# A minibinder at the surface of Cas2

The target is CRISPR-associated endoribonuclease Cas2 from Cyanophyceae: MRWVVAYDSTCNKRRRKLAMLLEGYGVRVQESVFECELAEGRFVQLQARLKQLIRPEQDALRLWPLSRRNCARIINLGTPVMTPSTNDVVV

The starting design is a 94-residue minibinder: MSIRELAELGEKVVKSLVGFDEITILPHKDKGKDFIKLIVAKGDVIKIFGIVRNGKKIDVALTVISSNADYEEAEKLYEEFKEKFLKLVEEAEQ

Folding the sequences together gives this model.
Amino acid sequence: MRWVVAYDSTCNKRRRKLAMLLEGYGVRVQESVFECELAEGRFVQLQARLKQLIRPEQDALRLWPLSRRNCARIINLGTPVMTPSTNDVVV
Amino acid sequence: MSIRELAELGEKVVKSLVGFDEITILPHKDKGKDFIKLIVAKGDVIKIFGIVRNGKKIDVALTVISSNADYEEAEKLYEEFKEKFLKLVEEAEQ
Repeated sequence: MRWVVAYDSTCNKRRRKLAMLLEGYGVRVQESVFECELAEGRFVQLQARLKQLIRPEQDALRLWPLSRRNCARIINLGTPVMTPSTNDVVV
Repeated sequence: MSIRELAELGEKVVKSLVGFDEITILPHKDKGKDFIKLIVAKGDVIKIFGIVRNGKKIDVALTVISSNADYEEAEKLYEEFKEKFLKLVEEAEQ
């Protein structure tokens, strides 16, 4: 199943740790936004690890399931938001 | 203009351009830059409008995640967002 994972944190160190964690599960599509193709067991593992890093009173975490798991298209347009290396699609 | 005010301008433009079930706004500052993500969820479609301000320079981006995303529709939306948003920022900073 595909997931879009977005997070925000007031702590730069914690944002970096969240990015490093998510890089093991998926690909960055924008700053602090990842797309992850995960089997159920790996998704449960990811949720548990995200919960350990997140500080609920200071951080935001949102996850959206994509209904067409292996067929989702990703279109990226414009100048890279955080890193110049990211865009697969430019129109 | 504050990062909060910049995000509010972005939200105004996004709401004028797209329908939504939910909009999430994630502003933050890092290394002297302002980053704003406006994440629009509607059904199984996710659209992410990105804004980066570095000094006087503002860059924008659009990511569309959908099973049937169309390049021409995404490009039109990206250009409309860019044009309207940058115009409003310019007007607000006069």

The binder's strand 4 pairs with the target backbone from Arg73 to Thr79, with its helix 2 alongside. The rest of its sheet covers target Gln30, Val33 and Trp64, and strand 1 reaches the target helix bearing Asn12 and Arg15. All structures and outcomes here are computed, not measured. Each step mutates the current lead, the best binder so far.

## The sheet edges and helix 2

Binder Glu22 forms a salt bridge with target Arg62, and binder Val60 pairs its backbone with target Thr79. Does mutating Glu22 to Arg and Val60 to Ser leave affinity intact?

No, predicted affinity drops. No reliable pose emerges, so repulsion between the new arginine and target Arg62 is only a possibility, and the serine may share the blame.

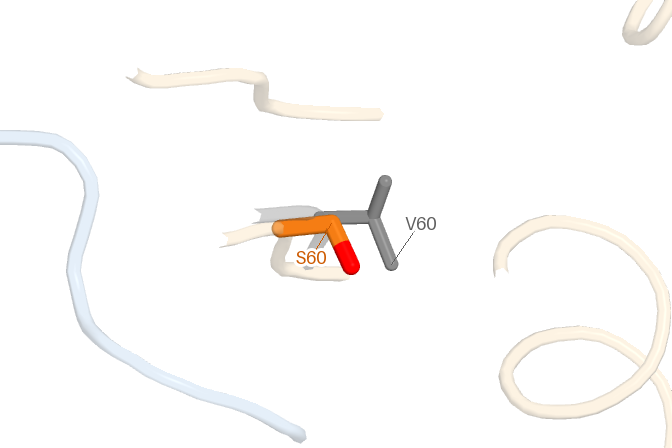
Val60 to Ser, with the old side chain gray and the new one orange; target residues, blue in close-ups, are too distant to appear here. The close-ups each come from a single predicted structure, whose polar contacts are dashed; the text goes by what most predictions agree on, which may be fewer bonds.

What does Pro27 to Val with Tyr71 to Lys do to binding, given that the proline grazes target Asp8 and the tyrosine rests on target Ile75?

Predicted binding is essentially unchanged. Binder Val27 stays peripheral and Lys71 hardly reaches target Ile75, suggesting that the aromatic ring is dispensable.

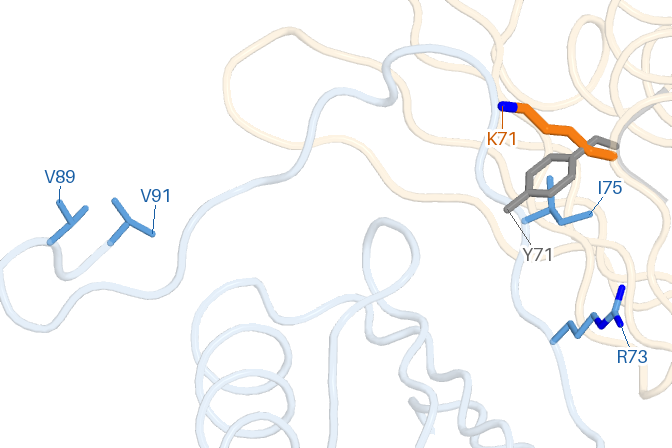
Tyr71 to Lys, with target Arg73, Ile75, Val89 and Val91.

Binder Asp59 lies against target Thr79, while binder Ser67 skims target residues 71 to 73. Is a variant with Asp59 to Asn and Ser67 to Ala worse at binding than the current lead?

No, they are predicted to be comparable. Both mutations are chemically mild, though the variant's contacts are uncertain.

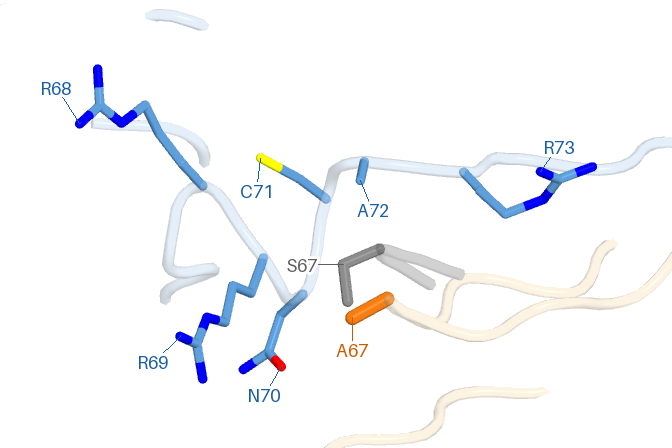
Ser67 to Ala, with target Arg68 through Arg73.

Binder Ala69 and Ala74 both touch target Ile75, and the former's backbone bonds to target Arg73. How does Ala69 to Tyr with Ala74 to Asp compare with the current lead?

It falls short in predicted affinity and has no dependable pose. A charge beside the target's isoleucine could be costly, but neither mutation is tested alone.

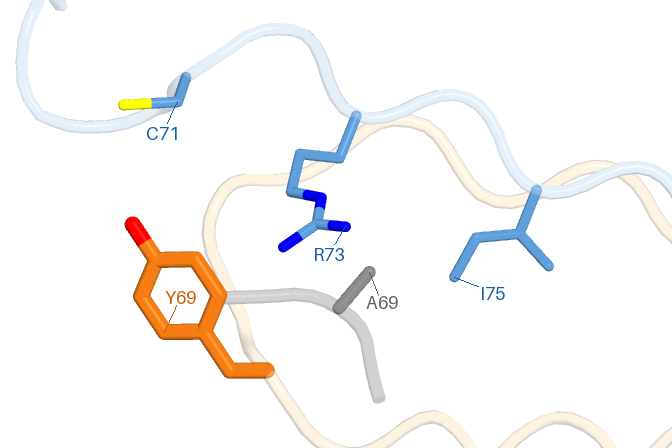
Ala69 to Tyr, with target Cys71, Arg73 and Ile75.

Does Leu62 to Phe, where strand 4 pairs with the backbone of target Leu77, preserve affinity?

Yes, predicted affinity holds. The hydrogen bond survives, probably because backbone pairing can accommodate either hydrophobic side chain.

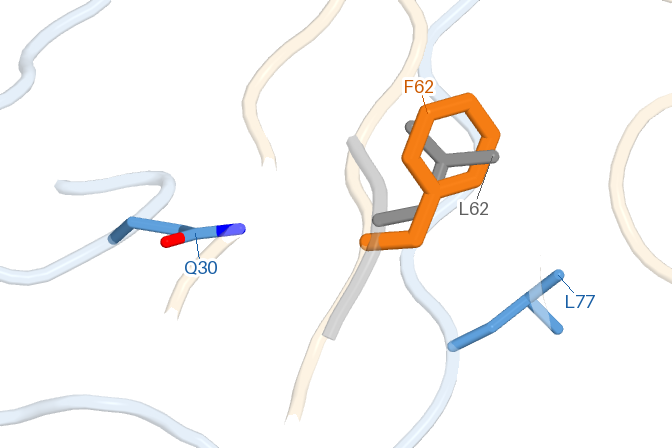
Leu62 to Phe, with target Gln30 and Leu77.

Binder Ser67 only brushes target residues 71 to 73, as binder Glu75 does target Leu77. What follows from Ser67 to Asp with Glu75 to Lys?

Modelled binding stays about level. The aspartate gains a salt bridge to target Arg68, while binder Glu22 loses its own to target Arg62, so the effects may cancel.

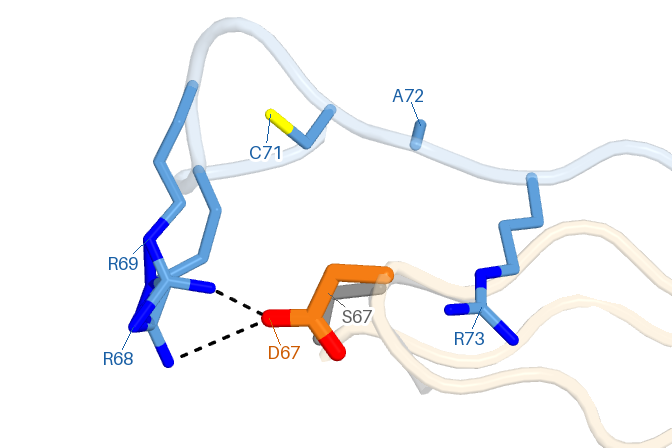
Ser67 to Asp, with target Arg68, Arg69, Cys71 and Arg73.

Binder Thr24 hydrogen-bonds to target Arg62, and binder Ala69 meets target Arg73 and Ile75. Is Thr24 to Lys with Ala69 to Tyr worse than the current lead?

No, predicted binding is similar, though the pose is unresolved. Tolerance of this tyrosine hints that binder Asp74 caused the earlier drop. The starting design remains the current lead.

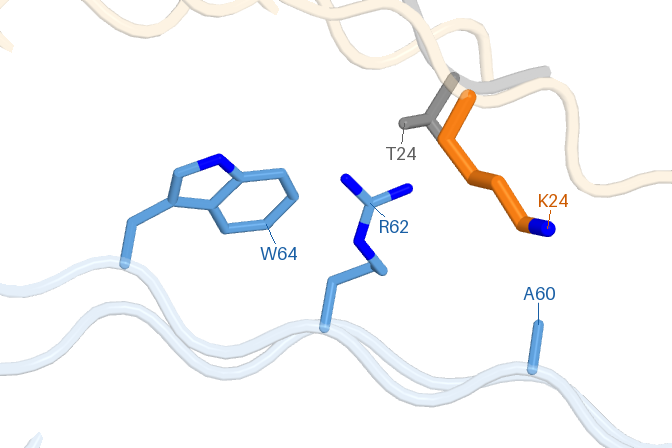
Thr24 to Lys, with target Ala60, Arg62 and Trp64.

## Side chains against the target's strands

How does Leu26 to Tyr, replacing a strand 1 residue that leans on target Asp8, compare in affinity?

It is predicted to outperform the current lead and is carried forward. The tyrosine spreads across target Ala6, Tyr7, Asp8 and Ala60. A better local fit may be responsible, but contacts also shift elsewhere, so size itself need not be the cause.

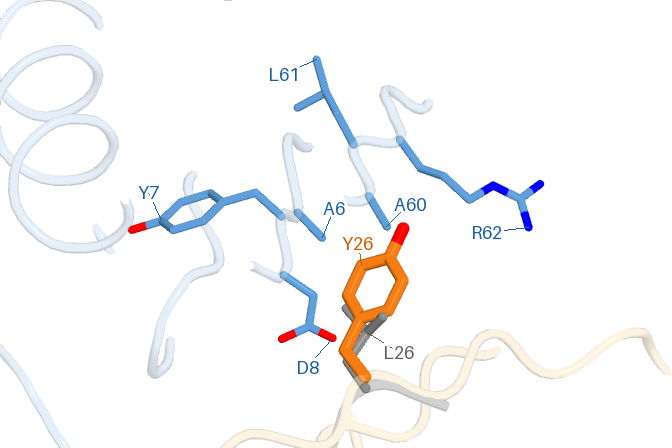
Leu26 to Tyr, with target Ala6, Tyr7, Asp8 and Ala60.

Does affinity survive Glu75 to Arg, at a helix 2 position that scarcely reaches target Leu77?

Yes, computed affinity is about the same. The arginine is equally marginal, which probably explains why reversing the charge matters little.

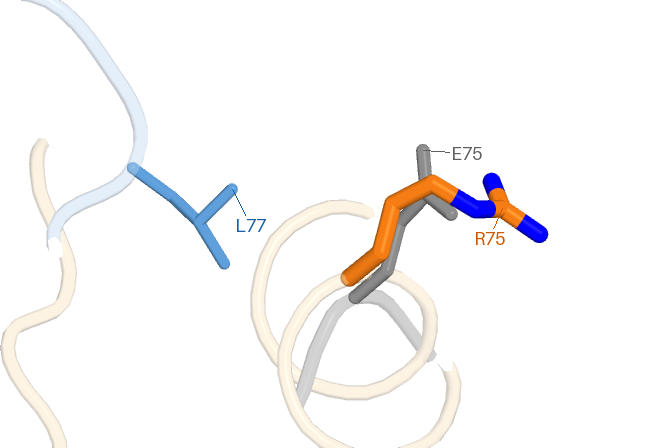
Glu75 to Arg, with target Leu77.

Binder Ile46 nestles among target Val4, Trp64 and Leu66, and binder Val64 pairs with the backbone of target Ile75. What consequence does Ile46 to Thr with Val64 to Leu have?

Predicted binding weakens, and the variant cannot be placed reliably. Threonine may suit the hydrophobic patch poorly, or leucine, less inclined than valine to form strands, may disturb the pairing.

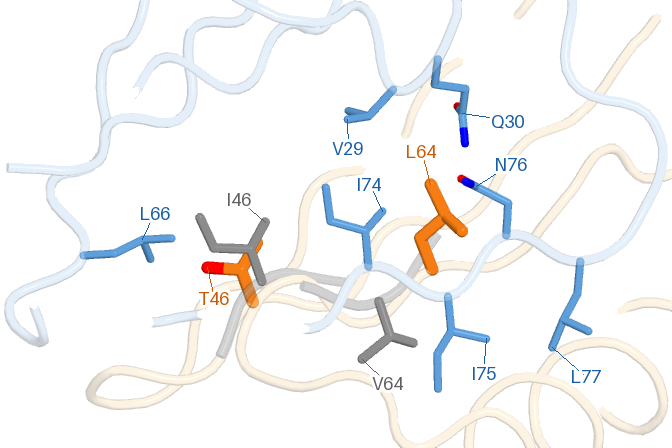
Ile46 to Thr and Val64 to Leu, laid onto the earlier design's pose, with target Val29, Gln30, Leu66 and Ile74 through Leu77.

## Around target Gln30 to Val33

Binder Lys31 has no steady partner, while binder Lys37 lies against target Glu31 and Val33. Is Lys31 to Glu with Lys37 to Gln worse at binding?

No, it is predicted to be far better, and both mutations join the current lead. The new glutamate forms a salt bridge with target Arg16, and the glutamine hydrogen-bonds to target Ser32, including its backbone. Either interaction could drive the gain.

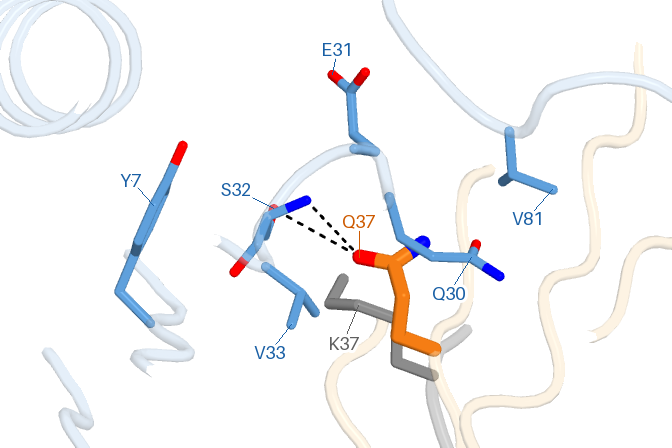
Lys37 to Gln, with target Gln30, Glu31, Ser32 and Val33.

How does Gln37 to Phe with Ala69 to Glu compare, given that the glutamine bonds to target Ser32 and the alanine meets target Arg73 and Ile75?

It falls far short in predicted affinity, with no trustworthy pose. A phenyl ring cannot replace the glutamine's hydrogen bonds, although the added glutamate may also contribute.

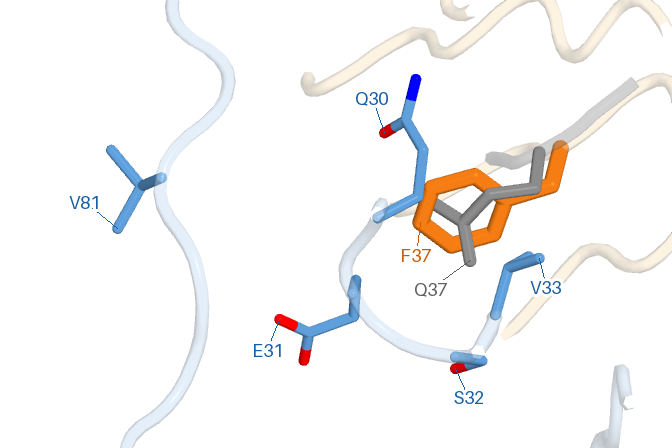
Gln37 to Phe, with target Gln30 through Val33 and Val81.

Binder His28 hydrogen-bonds to target Arg15 and touches target Glu31, while binder Ile39 sits on target Trp64. Does His28 to Leu with Ile39 to Asn leave affinity intact?

No, predicted affinity drops sharply. The new contacts are uncertain, but both mutations plausibly mismatch their surroundings: a hydrocarbon among charges, and a polar amide on a hydrophobic patch.

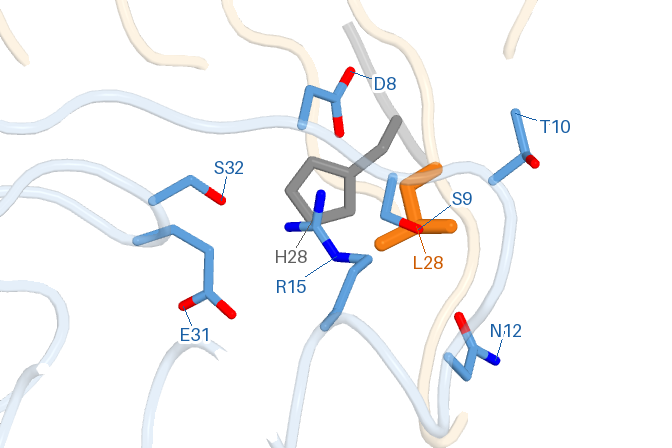
His28 to Leu, with target Asp8, Asn12, Arg15 and Glu31.

What happens with Gly50 to His, at a strand 3 position in faint contact with target Gln30?

Modelled binding becomes much weaker. The histidine presses against target Gln30, Glu31 and Pro80, while hydrogen bonds from binder Gln37 to target Ser32 and from binder Ile48 to target Gln30 are lost. Its bulk probably wedges the surfaces apart.

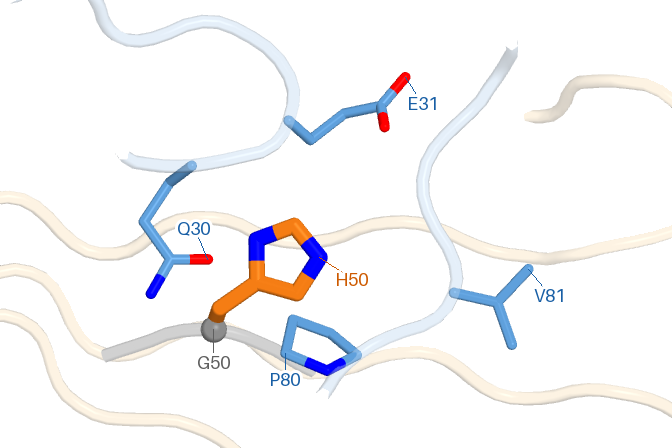
Gly50 to His, with target Gln30, Glu31, Pro80 and Val81.

## Along binder strand 1

Binder Tyr26 covers target Ala6, Tyr7, Asp8 and Ala60, and binder Pro27 just reaches that aspartate. Is Tyr26 to Ile with Pro27 to Ala worse than the current lead?

No, predicted binding improves, and both mutations are kept. The isoleucine retains only target Asp8, which the alanine grazes, so local contacts do not explain the gain. Elsewhere some contacts vanish, but binder Glu22 bonds to target Trp64 and binder Asp30 forms a salt bridge with target Arg15. A strand-favoring isoleucine, the removal of proline, or both may let the strand settle better.

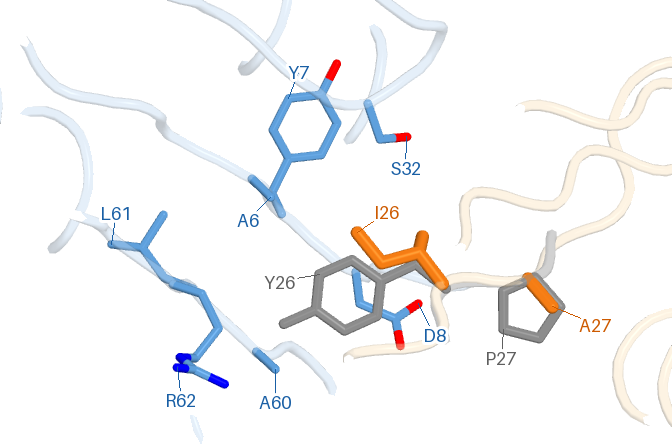
Tyr26 to Ile and Pro27 to Ala, with target Ala6, Tyr7, Asp8 and Ala60.

Binder Asp30 bonds to target Asn12 and forms salt bridges with target Arg15 and Arg16, while lying near the like-charged target Glu31. How does Asp30 to Val compare in affinity?

It is predicted to fall short. Valine touches target Thr83 instead, and binder Glu31 loses its salt bridge to target Arg16. The aspartate's attractions apparently outweigh the nearby repulsion.

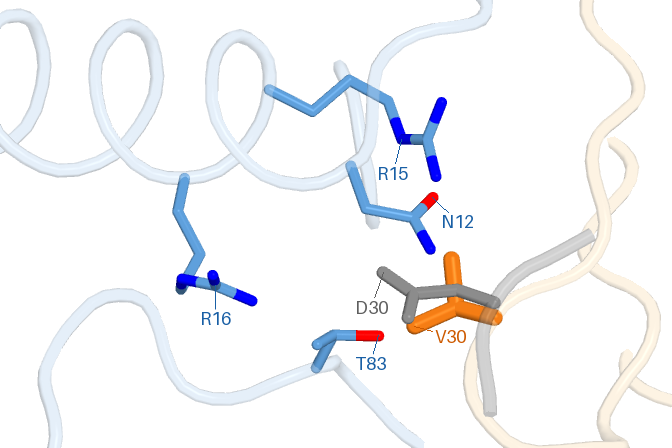
Asp30 to Val, with target Asn12, Arg15, Arg16 and Thr83.

## The whole interface

The best design, predicted to bind far better than the start, carries Leu26 to Ile, Pro27 to Ala, Lys31 to Glu and Lys37 to Gln: MSIRELAELGEKVVKSLVGFDEITIIAHKDEGKDFIQLIVAKGDVIKIFGIVRNGKKIDVALTVISSNADYEEAEKLYEEFKEKFLKLVEEAEQ

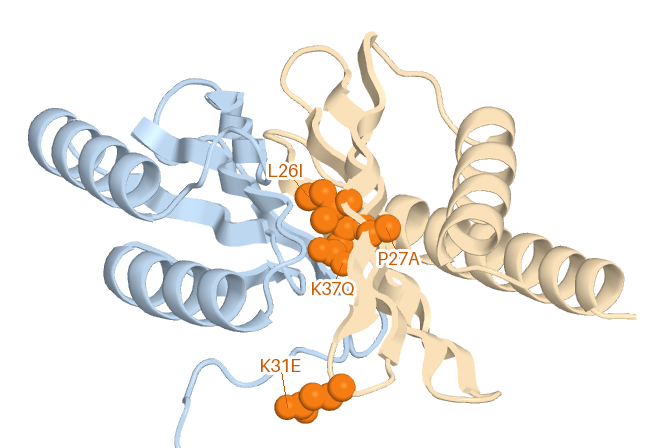
The final complex, with the target pale blue, the binder pale orange and side chains that differ from the start as orange spheres.

The predictions favor acidic binder residues at 30 and 31, facing the arginines of the target helix, and hydrogen-bonding residues such as His28 and Gln37 nearby. They favor hydrophobic binder side chains at 39 and 46 against target Trp64, and Ile26 with Ala27 in strand 1. Apart from Asp30, these preferences rest on paired mutations.

Backbone pairing through binder positions 62, 64 and 66 holds the target's edge strand in the model, while binder positions 67, 71 and 75 tolerate the substitutions tried. The predictions argue against bulk at binder Gly50 and against losing Asp30. More tentatively, they disfavor an aromatic at binder position 37, a positive charge at 22, an acid at 74, and polar residues on the hydrophobic patch.